The target is a cyanobacterial diadenosine tetraphosphate hydrolase. Its binding site combines a helix, carrying both hydrophobic and charged side chains, with neighbouring loops and parts of the strands.

Target sequence: MTDKGAQLHIDCLACQILAGAQPVPGGTIAENPWWVADHCVGPYGLGSVVVKTRTHRENLWELSMAESASMGPFLQQMSEAIALAMAAERVYVSLWVDQPPYHVHFVLQPRYPDGHHPEELGLKGLELQVFRTLGKPPSEAEMAEAADRIRTVWQQKFSPQASCES

Starting design, a 90-residue minibinder: MRGYRLSERDREVAARVYARFFRENGGRISPEEEKVFKAISLSPVENLSDFSLEELMALGRSFYESYDEDDEEEEDVFFKLARAAMSKGQ

Here is the predicted structure of the unmutated complex.
Amino acid sequence: MTDKGAQLHIDCLACQILAGAQPVPGGTIAENPWWVADHCVGPYGLGSVVVKTRTHRENLWELSMAESASMGPFLQQMSEAIALAMAAERVYVSLWVDQPPYHVHFVLQPRYPDGHHPEELGLKGLELQVFRTLGKPPSEAEMAEAADRIRTVWQQKFSPQASCES
Amino acid sequence: MRGYRLSERDREVAARVYARFFRENGGRISPEEEKVFKAISLSPVENLSDFSLEELMALGRSFYESYDEDDEEEEDVFFKLARAAMSKGQ
Repeated sequence: MTDKGAQLHIDCLACQILAGAQPVPGGTIAENPWWVADHCVGPYGLGSVVVKTRTHRENLWELSMAESASMGPFLQQMSEAIALAMAAERVYVSLWVDQPPYHVHFVLQPRYPDGHHPEELGLKGLELQVFRTLGKPPSEAEMAEAADRIRTVWQQKFSPQASCES
Repeated sequence: MRGYRLSERDREVAARVYARFFRENGGRISPEEEKVFKAISLSPVENLSDFSLEELMALGRSFYESYDEDDEEEEDVFFKLARAAMSKGQ
């Protein structure tokens, strides 16, 4: 069998969100047939976006050819949308899926020039932002507003042009 | 062995922090916080992977409110909570 098929895992938070069983702040930011971008609900800070496979894939090497081919352009576009909408100086992209149930997702985490510990770089800087966010997370309204801003930029720059065909 | 497991000492430290949290807040906690606090404080939860992301976020918020930043053991447990929450899929 060469078709991996779509699978939904009831215990997988990503699958539950994709199925509409749980909301995300501000609704979905962007999507194509293979990838979905939502504001993070984990401790990554305001303006952080998760980019996940629509199909439950547990390892990066299990992506279909189409998923793989669309990954780079989607990550590139989403990184730019975040940077512009949130005035971020950098956008960190990581794939850190080491707890079950697994689901391939990238976290796109903005770094702000006037954020906490702006002089801390690398993994330590990332960890300090996560620690601070875990202790004092942004409100749902703040995340929804960030999601709306990122979506607007993405739609303005990367959405297909309006068309009179289907 | 894995990076999301709590040692027996980690659980003792967490119990101390959450006892402080209960004392300081008159025992007012959310249902999610209560479940996690009891699991860590009264029962041996050895792997933070057993908690949902929502549970870890709630645990982190309450721990952050009451831990002593100058106590290295309490800070180390907070880092373990944060890393576990960080690595949850979404």

The structures here are models, so every effect on binding is a prediction rather than a measurement.

At the start, binder helices 3 and 4 lie against the target helix around F131 and L134 and the loop around P43. Binder R83 forms a salt bridge with target E127, and binder Y4, S49 and S87 hydrogen-bond to the target loop holding D98 and Q99.

## Round 1: F78A

Mutant F78A is predicted to enhance target binding greatly. In helix 4, the phenylalanine lies against target F131 and L134, while the alanine keeps only F131. Binder F63 and Y64 now also reach F131, and F79 leaves it. My reading is that the bulky ring was keeping helix 3 from settling around this target residue. F78A becomes the current lead.

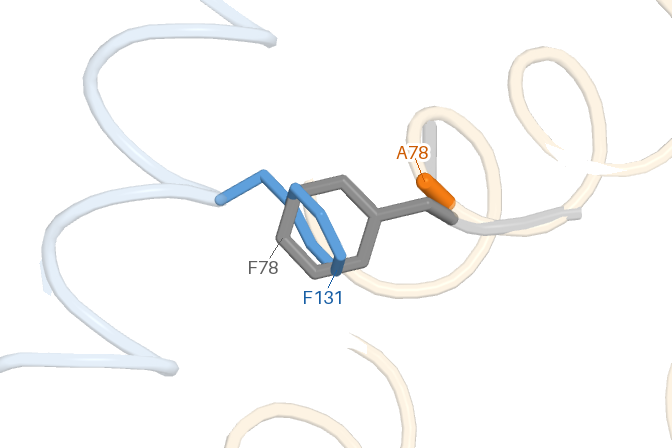
F78A beside target F131, with the old binder laid onto the new pose, the old side chain gray, the new one orange and the target blue. The close-ups each come from a single predicted structure, whose polar contacts are dashed; only those that persist from model to model count as bonds in the text.

## Round 2: R61K

For the R61K variant, we'd expect binding on par with the current lead's. Arginine and lysine both meet target G135 from helix 3, so one long, positive side chain seems to serve as well as the other. The lead keeps R61.

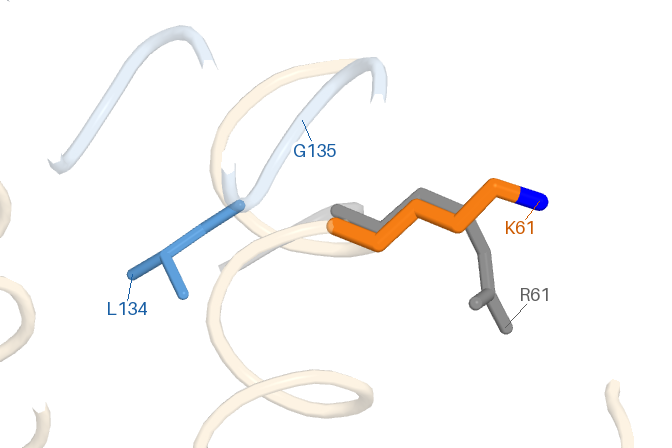
R61K beside target L134 and G135.

## Round 3: R61D, F63Q, A85S

Predicted binding by the R61D, F63Q, A85S variant trails the current lead's by a wide margin. In the lead, R61 and F63 of helix 3 touch target G135 and F131 respectively, and A85 of helix 4 sits against P43 and L134. The variant cannot be placed reliably on the target. Making hydrophobic contacts polar could be responsible, but so could the charge reversal. None of the substitutions is kept.

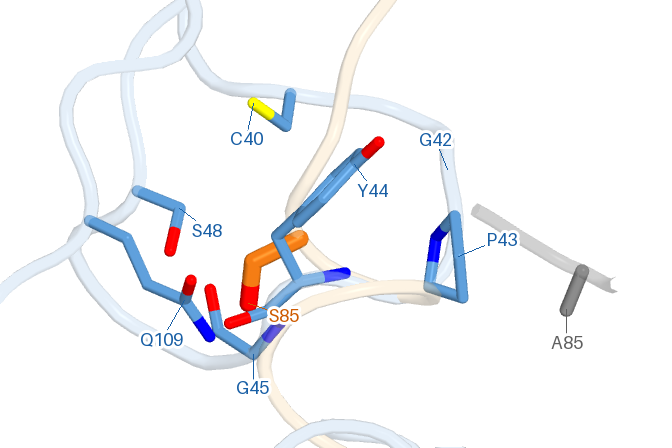
A85S laid onto the earlier design's pose, near target residues including G42, P43 and Y44.

## Round 4: F79Y

Mutant F79Y is predicted to preserve target binding. Either ring on helix 4 rests against target K124, E127 and L128, and the added hydroxyl gains no evident partner. A new backbone hydrogen bond between binder S87 and target D98 brings no clear benefit, so the lead is unchanged.

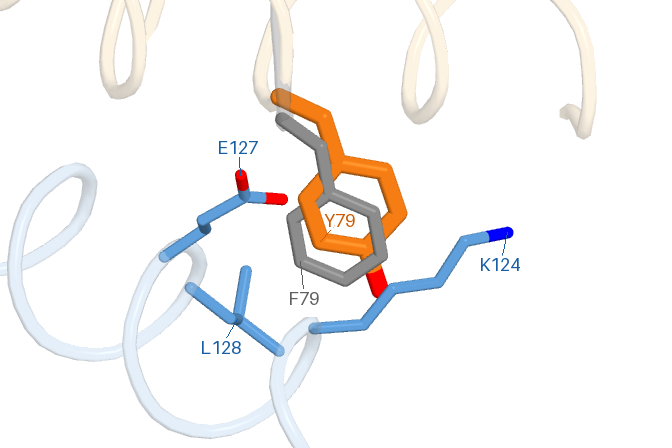
F79Y beside target K124, E127 and L128.

## Round 5: F63H, Y67F, M86F

For the F63H, Y67F, M86F variant, we'd expect much weaker binding than the current lead's. Binder position 63 and loop position 67 still touch target F131. In helix 4, F86 retains methionine's contacts with target Y44 and V130, including the backbone hydrogen bond to Y44, and adds W96. Binder Q90 shifts a hydrogen bond from the backbone of target G42 to that of H39.

With so much retained, the contacts don't explain the drop. Histidine may be too polar beside F131, or phenylalanine too rigid at 86. The variant is set aside.

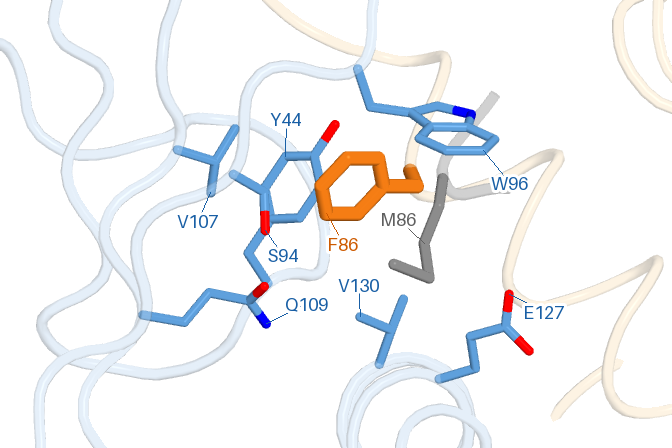
M86F among target residues including Y44, W96 and V130.

## Round 6: G60A

Predicted binding by the G60A variant falls far behind the current lead's. This helix 3 glycine only grazes target F131, L134 and G135. Alanine presses against L134, while binder Y64 loses target K136, A82 loses E127 and Q90 loses H105. The helices probably approach so closely here that even a methyl group acts as a wedge. Glycine stays.

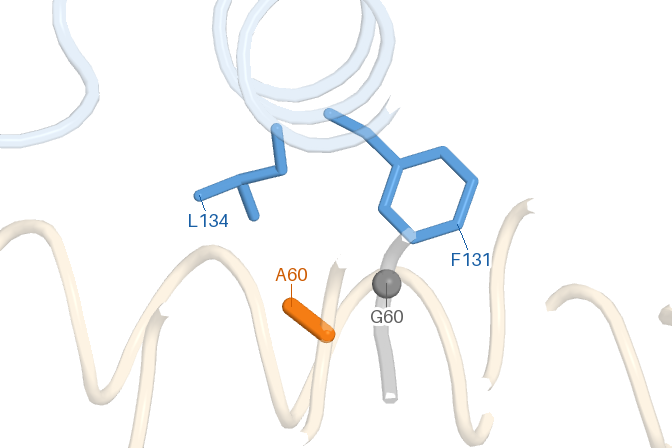
G60A beside target F131 and L134.

## Round 7: A85L

Mutant A85L is predicted to diminish target binding sharply. Leucine meets target P43 and L134 just as alanine does, but binder R61 loses target G135, Y64 loses K136 and A82 loses V130, while new contacts gather at target Q99. I suspect the larger side chain tips the binder away from the target helix. The lead keeps A85.

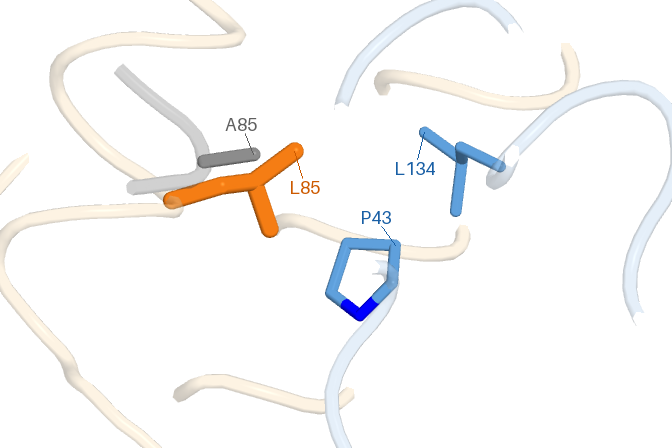
A85L beside target P43 and L134.

## Round 8: G60V, F79E, A85V

For the G60V, F79E, A85V variant, we'd expect far weaker binding than the current lead's. No dependable bound arrangement emerges. Both valines add bulk near target L134, where enlargement has already proved costly, and the glutamate replaces a ring lying against target K124, E127 and L128, risking repulsion from E127. Any of these could contribute, and none is carried forward.

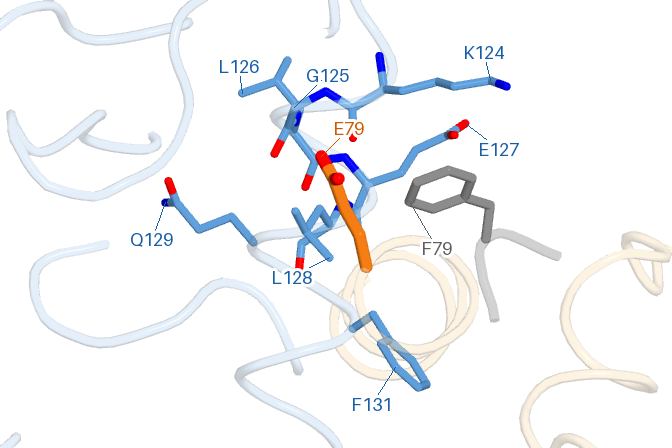
F79E laid onto the earlier design's pose, near target residues including K124, E127 and L128.

## Round 9: Y4K

Modelled binding by the Y4K variant trails that of the current lead. The tyrosine, in the binder's N-terminal loop, lies against target D98 and hydrogen-bonds to it. Lysine makes no lasting target contact despite its complementary charge, perhaps because it is too flexible to hold that position. Y4 stays.

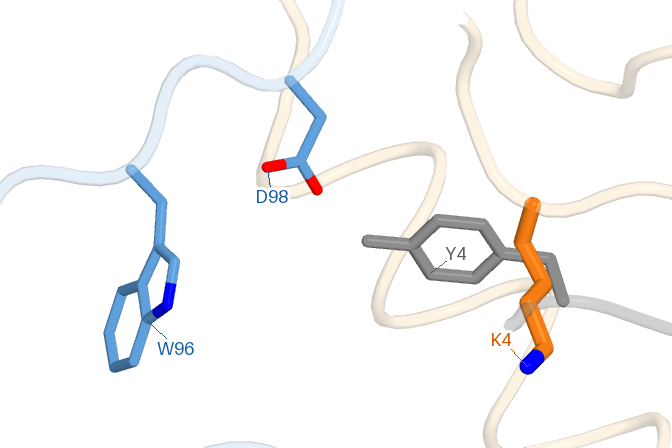
Y4K beside target W96 and D98.

## Round 10: M1V

Mutant M1V leaves predicted target binding about the same. The binder's first residue brushes target Q99 as methionine and D98 as valine, so it seems too peripheral to matter much. The lead keeps M1.

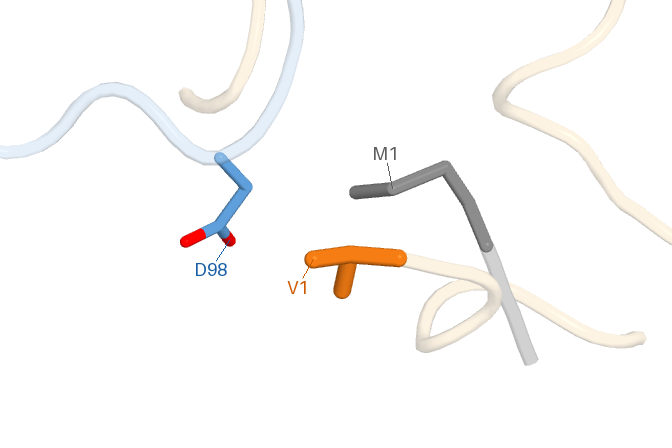
M1V beside target D98, with the old binder laid onto the new pose.

## Round 11: F79L

For the F79L variant, we'd expect stronger binding than the current lead's. Leucine keeps the ring's target partners, K124, E127 and L128. Elsewhere, binder E69 gains a hydrogen bond to target H117, L53 reaches P43, and M57 trades L134 for P137. Since phenylalanine and tyrosine behave alike here, a smaller aliphatic group may let the binder seat better while still covering the patch. F79L joins F78A in the current lead.

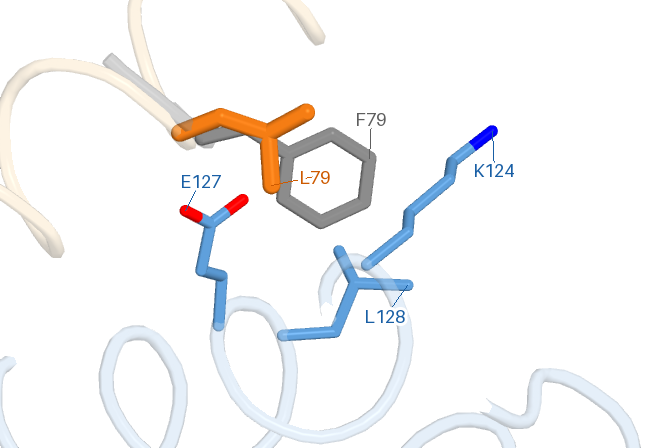
F79L beside target K124, E127 and L128.

## Round 12: Y64L, L81V, A82F

Computed binding by the Y64L, L81V, A82F variant lags far behind the current lead's. In the lead, Y64 of helix 3 spans target H116, F131, R132, G135 and K136. On helix 4, L81 skims target F131 and L134, and A82 nestles against E127, V130 and F131. The variant's placement is uncertain. Losing the broad ring and crowding position 82 are both plausible causes, though neither is isolated. The lead stands.

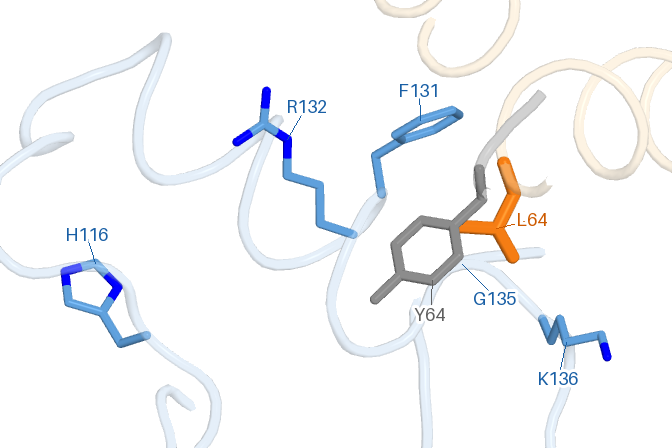
Y64L with target H116, F131, R132, G135 and K136.

## Round 13: G60S, Y64E, R83F

Mutant G60S, Y64E, R83F shows greatly diminished target binding in the prediction. The modelled complex is unreliable, so we can only reason from the lead. Serine enlarges the tight position 60, glutamate removes the ring lying across target F131 and R132, and phenylalanine cannot form the salt bridge to target E127. Their individual costs are unknown, and all are dropped.

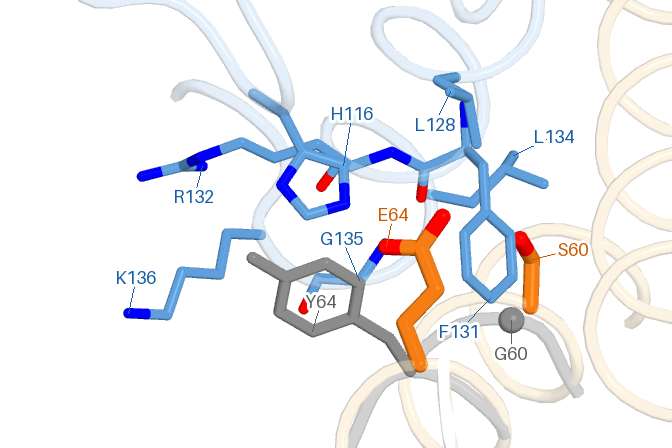
Y64E and G60S laid onto the earlier design's pose, near target residues including F131, R132 and L134.

## Round 14: G60M, E69R, L79Q

For the G60M, E69R, L79Q variant, we'd expect binding far below the current lead's. It finds no convincing position on the target. Methionine probably crowds target L134, arginine replaces the loop glutamate that hydrogen-bonds to target H117, and glutamine puts a polar group beside target L128. The change at 60 might suffice, but this variant cannot tell us. The lead is unchanged.

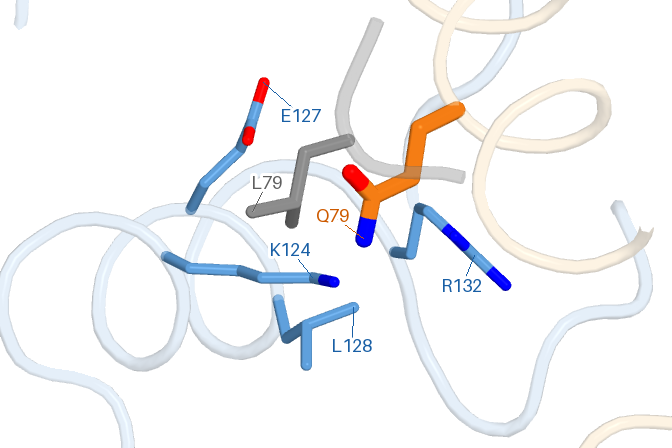
L79Q with target K124, E127, L128 and R132.

## Round 15: M57F, R61K, G89S

Predicted binding by the M57F, R61K, G89S variant surpasses the current lead's. On helix 3, M57 touches only target P137, whereas F57 also covers G42, P43 and L134. K61, like the arginine by this stage, merely grazes target L134 and G135. In the binder's tail, S89 keeps a faint contact with target L13 and adds similarly light ones with P101 and H105. Binder L53 loses target P43, and Q90 gives up hydrogen bonds to the backbone of target A14 and V41.

The ring's wider hydrophobic reach is a tempting explanation, but the gain belongs to the substitutions as a set. All three are carried forward.

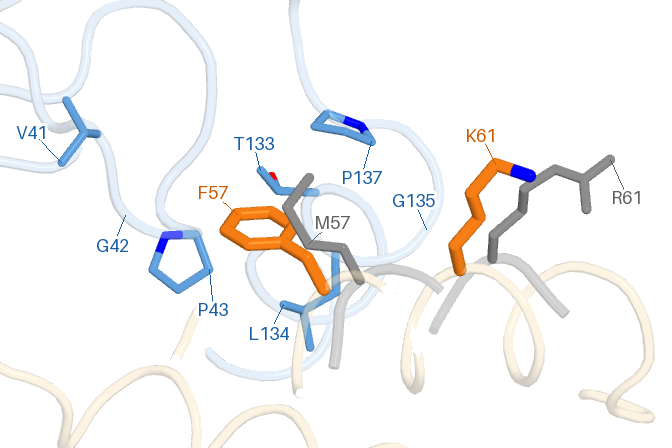
M57F and R61K near target residues including G42, P43, L134 and P137.

## What the predictions favor

The best design combines M57F, R61K, F78A, F79L and G89S. Its interface is modelled with confidence, and it is predicted to bind far better than the starting design.

Final sequence: MRGYRLSERDREVAARVYARFFRENGGRISPEEEKVFKAISLSPVENLSDFSLEELFALGKSFYESYDEDDEEEEDVALKLARAAMSKSQ

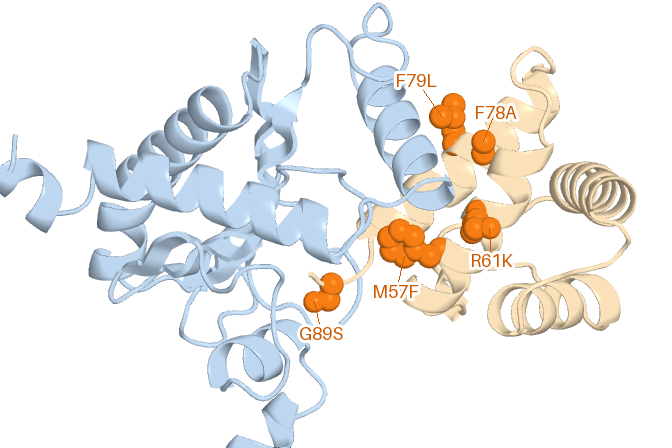
The final complex, with the target pale blue, the binder pale orange and the side chains that differ from the start as orange spheres.

The predictions favor a binder whose helices 3 and 4 fit closely around target F131 and L134. That means small residues where the surfaces meet: glycine at binder position 60 and alanine at 78 and 85, each supported by a single substitution, and probably alanine at 82. Around these, the binder's aromatic F63, Y64 and Y67 enclose F131, and F57 bridges target P43 and L134, although those positions change only in combinations. At binder position 79, leucine is preferred to either ring tried.

Polar contacts complete the interface. Binder Y4 is favored over lysine beside target D98, and the final model pairs binder R83 with target E127, E75 with K124, and S49 and S87 with Q99. The clearest thing to avoid is bulk at binder positions 60, 78 and 85. More tentatively, the predictions also argue against polar replacements at 63, 64 and 79.